The target was an archaeal ArsR family transcriptional regulator.

Target sequence: MSANASQNTQEQSDRWDPVRELPPSAKLVAKELDHNDRLTQTELAEATLLSTRTIRQAVSRLEAVGAVESRVSFRDARKQLYTLSL

Starting minibinder: SNNNSISLDKLEKLFNKSPEGKKIVSDVLGQDFSEYKKRVLKIAKKKAKKIGKKAALKLIKKKAKKILKFLLKEDMTEENKESVKKMIKLIEQ

Folding the sequences together gives this model.
């Protein structure tokens, strides 16, 4: 019984493993999406105080490791909404 | 009132008085500081139209402090860590 608690704690702490080696800007974007899901690039830039160029690079890195997904915005098909998939 | 006169000038003065902030934006986040400053001021102006200048300044300071505390957990040189800590204290004034 006691031995299983250690495995569960370790598995919960591994949630962020996919982004561990990414730049600080990408980790910041992932953390913001954990807090405020379904954000546009503009909203991410406002929330993180990062440039839109940095946001595009961060989202691309996060998508490459499967940490973020994009969907077309219901309100404006030209905009994408980003969602944390961790 | 005096609180409504809390302007974006205070935010700009914070940028100008913070060589530590310039170092963080450039060295840790890899961004051009002049461009970053213009964009943050633009964001603050937009927020001020919605929630007032005082609340907008408070919000921007809160976001900046949260970002700085997050960065403090990252690998960086001791010099950059010192800059982050100094910037947190400056924002809290």
């Amino acid at each position: 019984m006691s031995a299983n608690a250690s495995q569960n704690t370790q598995e919960q702490s591994d949630r962020w493993d996919p982004v561990r080696e990414l730049p600080p800007s990408a980790k910041l974007v992932a953390k913001e999406l954990d807090h405020n899901d379904r954000l546009t690039q503009t909203e991410l830039a406002e929330a993180t105080l990062l440039s839109t160029r940095t946001i595009r690079q961060a989202v691309s890195r996060l998508e490459a490791v499967g940490a973020v997904e994009s969907r077309v915005s219901f309100r404006d098909a030209r905009k994408q909404l980003y969602t944390l998939s961790l | 009132s005096n609180n409504n006169s809390i302007s974006l000038d205070k935010l700009e003065k914070l940028f100008n008085k913070s060589p530590e902030g310039k170092k963080i934006v450039s060295d840790v986040l890899g961004q051009d500081f002049s461009e970053y400053k213009k964009r943050v001021l633009k964001i603050a102006k937009k927020k001020a139209k919605k929630i007032g200048k005082k609340a907008a300044l408070k919000l921007i300071k809160k976001k900046a402090k949260k970002i700085l505390k997050f960065l403090l957990k990252e690998d960086m040189t001791e010099e950059n860590k010192e800059s982050v800590k100094k910037m947190i204290k400056l924002i809290e004034q």

All structures were computer models, and each effect on binding was predicted from them rather than measured.

The first candidate carried Q31->R in a binder loop, and predicted affinity fell sharply. The glutamine had rested against target L50 and hydrogen-bonded to target S51, including its backbone. With arginine, the binder could not be placed reliably, perhaps because the longer, charged side chain could not reproduce that close polar fit. The starting sequence remained the working design.

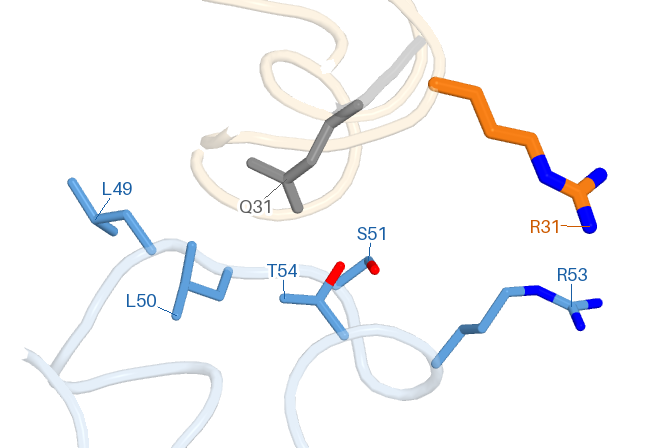
Q31->R is overlaid on the earlier pose near target L50, S51 and R53, with the old side chain gray, the new one orange and target residues blue. Throughout, dashed lines are the polar contacts of just the one model drawn; the discussion ignores those that don't recur across predictions.

A64->G, in the binder's fourth helix, lowered predicted affinity. Alanine and glycine both only grazed target L49, so the contacts did not explain the loss. Glycine's flexibility may have made the helix less stable.

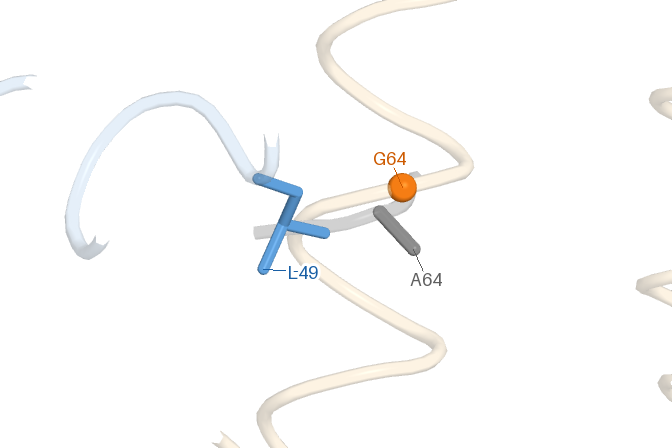
A64->G is shown beside target L49.

Farther along that helix, E74->D left predicted affinity about the same. Glutamate had lain against target K27 and formed a salt bridge with it, while the shorter aspartate kept only the bridge. The charge pairing therefore seemed to matter more than the packing. The working design retained E74.

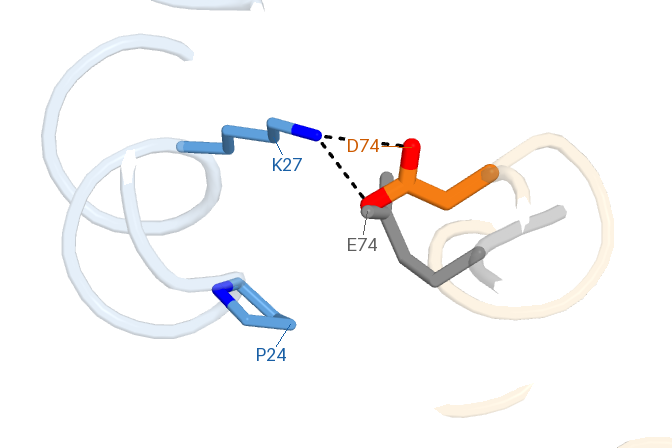
E74->D is shown with target P24 and K27.

With Q31->S in the binder loop, predicted affinity dropped steeply. No dependable binding arrangement emerged. Serine can form hydrogen bonds, but it was probably too short to reach target S51 and cover target L50 as glutamine had.

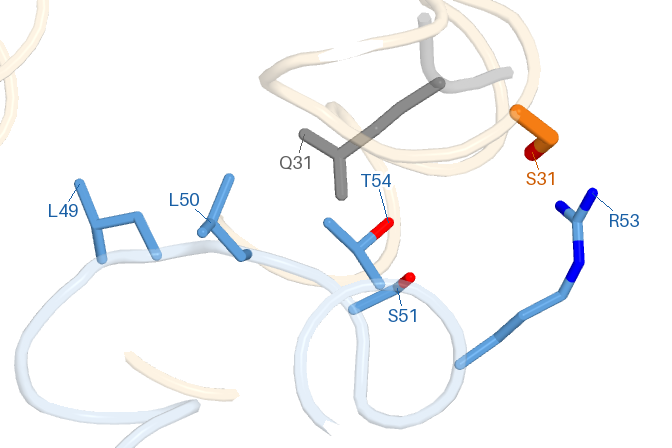
Q31->S appears near target L49, L50 and S51.

Predicted affinity fell with K63->E in the fourth helix. Lysine had leaned on target L49, whereas glutamate lost that contact and sat near the negatively charged target E32. A salt bridge appeared between binder K66 and target E32, but it apparently could not offset the lost packing and likely repulsion.

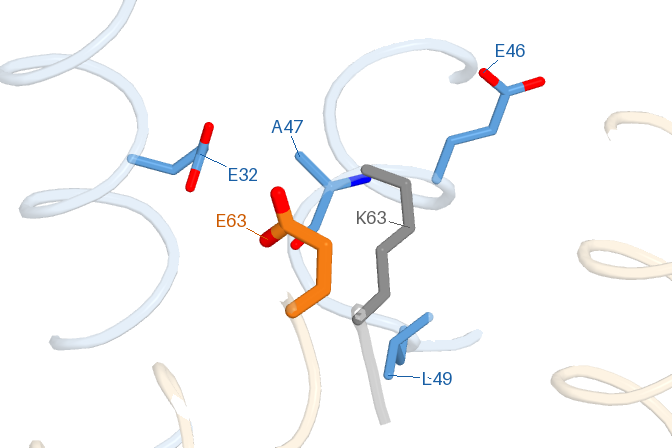
K63->E is shown among target E32, E46, A47 and L49.

The swap I67->E, in the same helix, reduced predicted affinity. Isoleucine had nestled among target L28, T48 and L49. Glutamate kept the first two but lost L49, while binder L71 gained contact with target L28. Placing a charge in this largely nonpolar patch was probably costly, because charged groups prefer to stay in water.

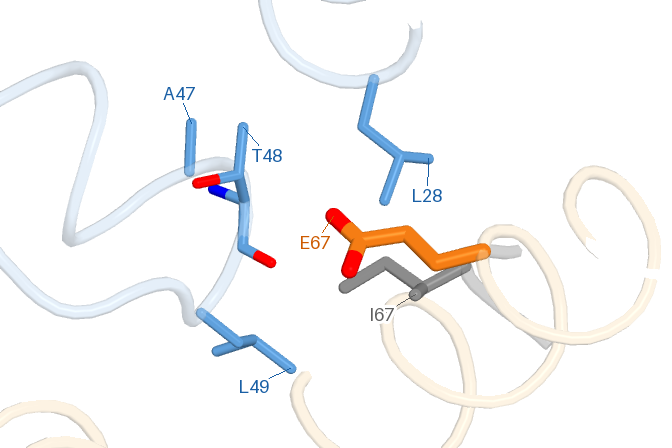
I67->E is shown with target L28, T48 and L49.

In the binder's second helix, L29->I brought predicted affinity down. Leucine had sat snugly against target L50, which isoleucine only brushed. The two are equal in size and similarly hydrophobic, so the difference likely lay in where the side chain branches.

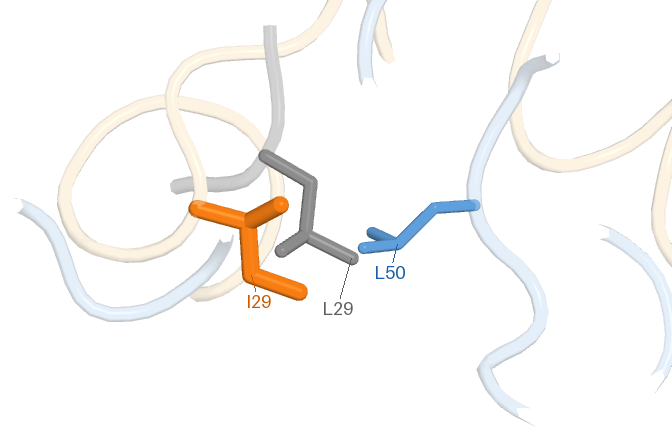
L29->I appears next to target L50.

The next candidate, L29->R, showed a large fall in predicted affinity. Its modelled complex was too uncertain for contacts to be read. A long, charged side chain was presumably a poor substitute for leucine against nonpolar target L50.

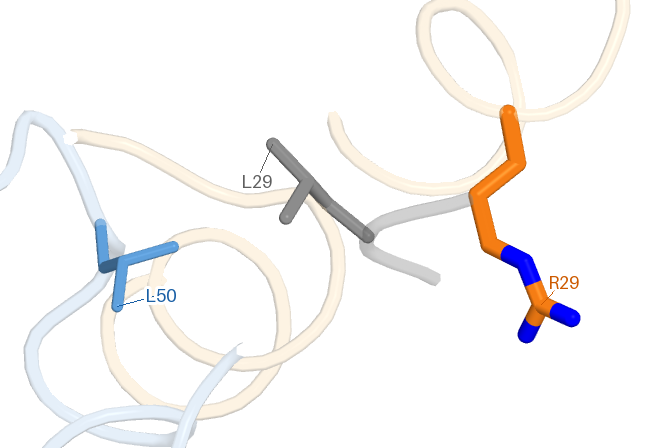
L29->R is superimposed on the earlier pose beside target L50.

When L29->N was tried, predicted affinity plunged. Again the binder found no trustworthy placement. Asparagine is uncharged and roughly leucine-shaped, but polar. Together, the swaps at this position suggested that the contact with target L50 depended on both leucine's oily character and its shape.

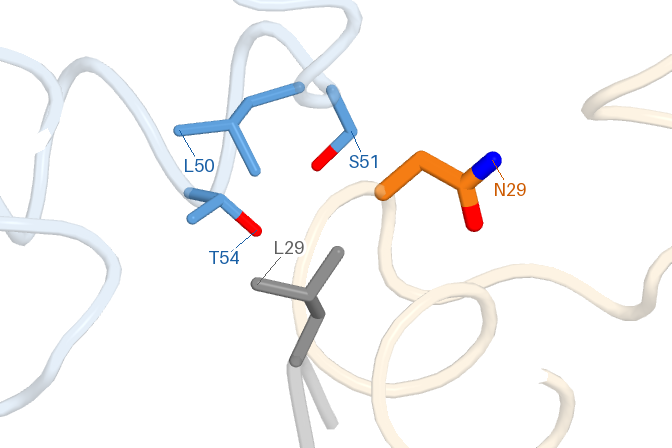
L29->N is laid over the earlier pose near target L50, S51 and T54.

Back in the binder loop, Q31->W cut predicted affinity severely. The docking became uncertain, possibly because the bulky, rigid ring could not fit where glutamine had met target L50 and S51.

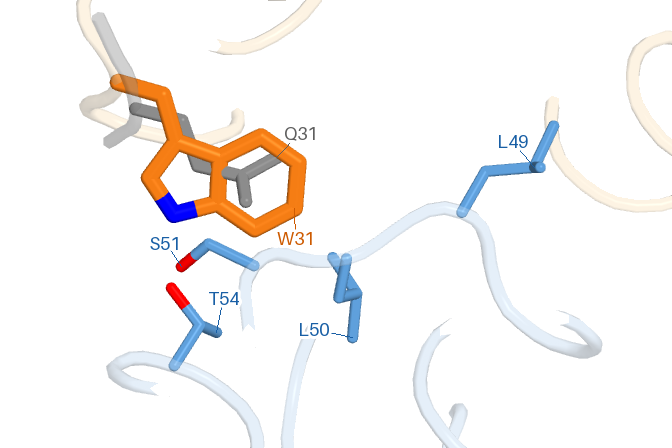
Q31->W is placed on the earlier pose alongside target L49, L50 and S51.

Q31->E sent predicted affinity far below that of the working design. This candidate also lacked a reliable pose. Glutamate nearly matches glutamine in shape, but it adds a negative charge and cannot donate a hydrogen bond from its side chain. Taken with arginine, serine and tryptophan, it suggested that target S51 favored a neutral amide of glutamine's length in this design.

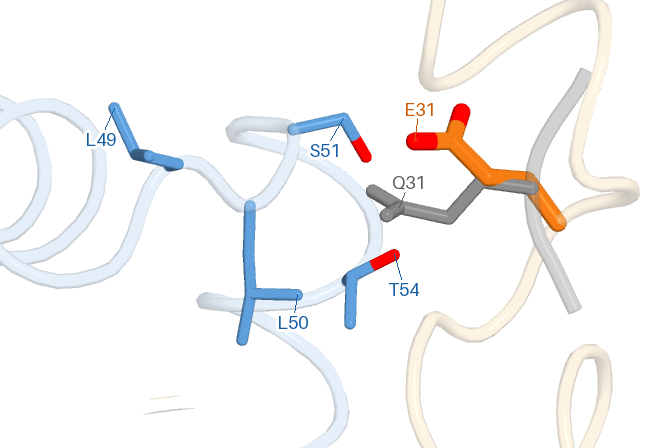
Q31->E is shown near target L50, S51 and T54.

Predicted affinity held roughly steady with I43->H in the binder's third helix. Histidine lay against target E46 as isoleucine had, and binder K63 gained a hydrogen bond to that residue's backbone. The extra bond brought no clear benefit, and the swap was not kept.

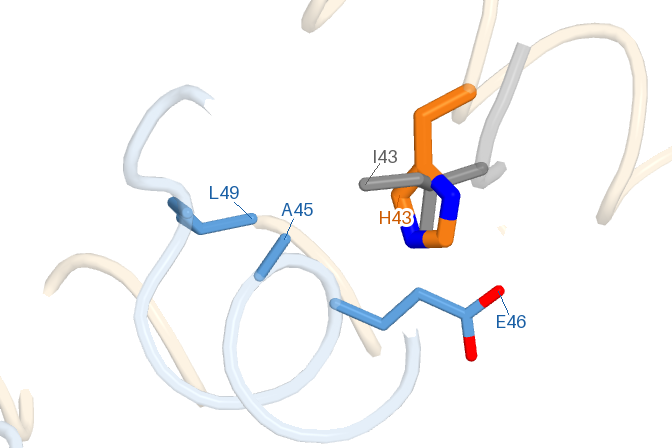
I43->H appears with target A45, E46 and L49.

K66->M, in the fourth helix, produced a steep fall in predicted affinity. Lysine had made only glancing contact with target E32, yet the methionine candidate could not be docked with confidence. So slight a contact did not account for the effect, although losing a positive charge near an acidic residue may have contributed.

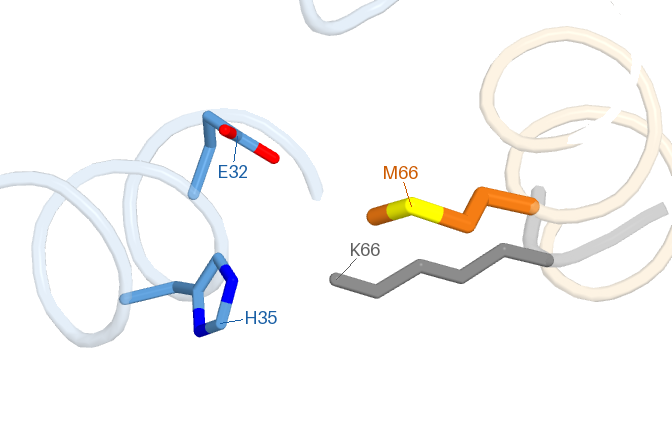
K66->M is overlaid on the earlier pose near target E32 and H35.

After L71->K in the same helix, predicted affinity fell heavily. Leucine had merely skimmed target P24, and lysine left the binder's placement unresolved. The contacts offered little explanation, but a charge may have been unwelcome on this nonpolar part of the helix.

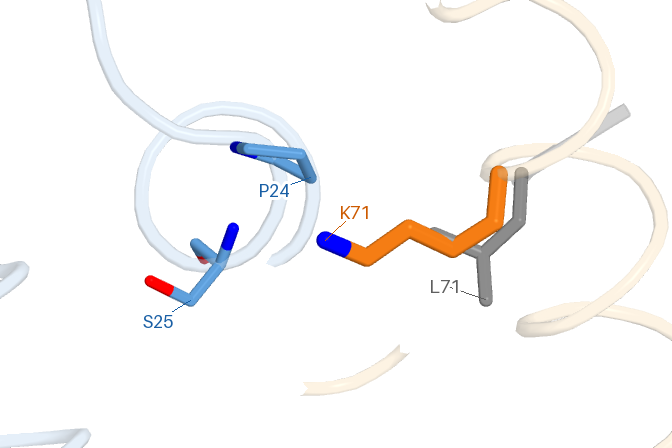
L71->K is superimposed on the earlier pose by target P24 and S25.

With Y36->W in the third helix, predicted affinity rose sharply. Tyrosine had rested against target L49, whereas tryptophan hydrogen-bonded to that residue's backbone. Loops often leave backbone carbonyls free, and tryptophan's ring NH may have been well placed to donate to one here. This candidate became the working design.

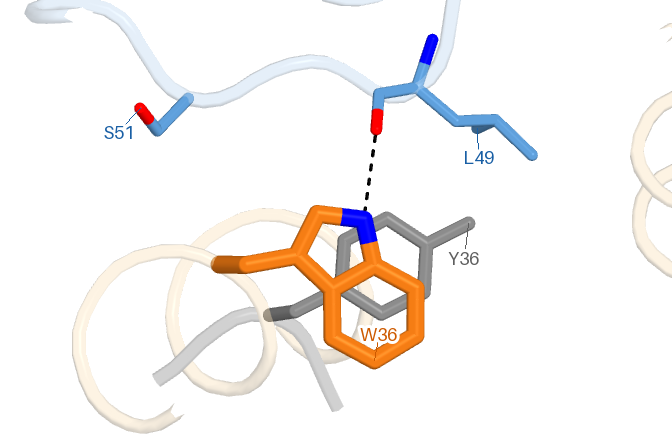
Y36->W is shown with target L49 and S51.

On that new background, V28->I in the second helix left predicted affinity essentially unchanged. Both side chains made only marginal contact with target P24, so the extra carbon apparently added nothing useful. The working design kept valine.

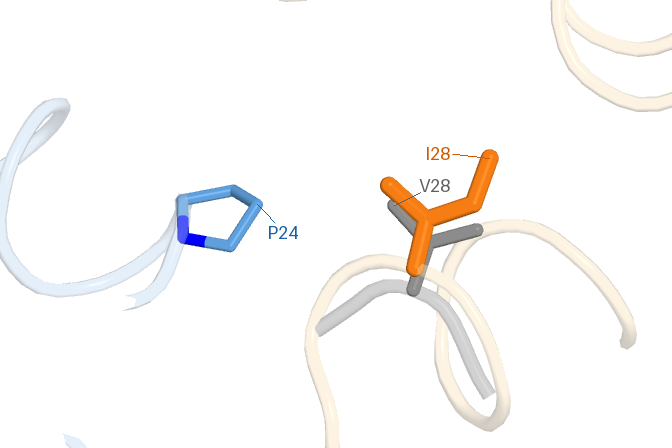
V28->I appears beside target P24.

D75->Y, in the fourth helix, raised predicted affinity. Aspartate had made no lasting contact with the target, while tyrosine settled against target P24, plausibly because aromatic rings pair well with proline's ring. Contacts also shifted elsewhere. Binder R39 gained packing against target L50 and a hydrogen bond to its backbone, and binder I43 reached target L49. Meanwhile, binder L29 and Q31 lost their packing with target L50, and Q31 lost its bond to the backbone of target S51. The gain may thus have reflected the wider rearrangement as well as the new ring contact. The swap was kept.

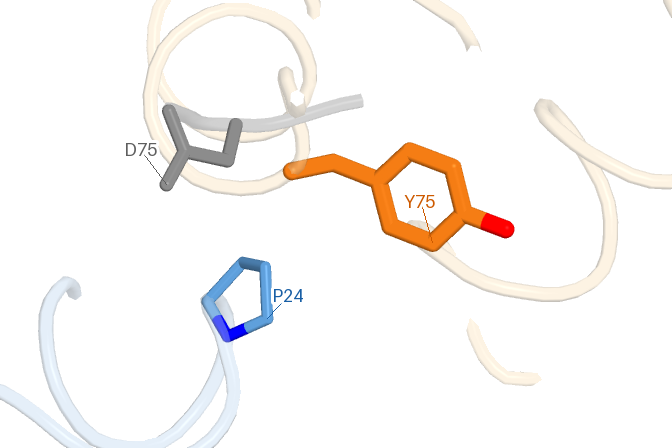
D75->Y is shown next to target P24.

The best design overall carried Y36->W + D75->Y, with a confidently modelled interface and a predicted affinity far above that of the start.

Final sequence: SNNNSISLDKLEKLFNKSPEGKKIVSDVLGQDFSEWKKRVLKIAKKKAKKIGKKAALKLIKKKAKKILKFLLKEYMTEENKESVKKMIKLIEQ

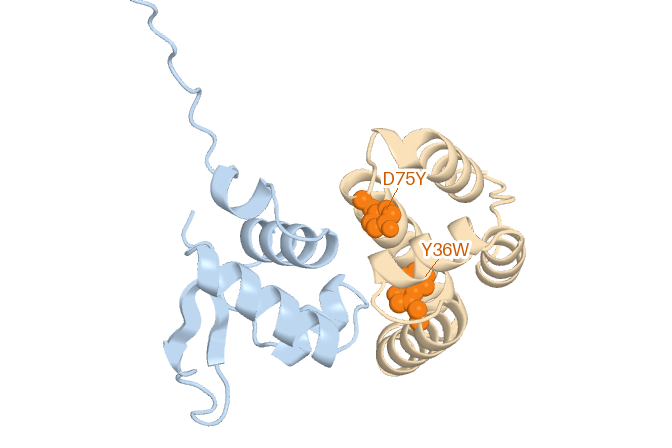
The whole final complex is shown with the target pale blue, the binder pale orange and the side chains from Y36->W + D75->Y as orange spheres.

The predictions favored a binder that engaged both the target's L49 to S51 loop and its helical surface from P24 to K31. At the loop, they favored tryptophan at binder position 36, bonded to the backbone of target L49. In the final model, binder R39 and K63 added bonds to the backbones of target L50 and A47, respectively, while binder V40, I43 and K63 surrounded target L49. On the helical surface, the favored design presented nonpolar I67, F70 and L71 around target L28, tyrosine at 75 against target P24, and an acid at 74 for target K27, where glutamate and aspartate had fared alike.

The predictions disfavored glutamate at binder positions 63 and 67, lysine at 71, glycine at 64 and methionine in place of K66. They also disfavored every tested replacement of binder L29 and Q31, though those swaps were made before the two residues dropped out of the modelled interface.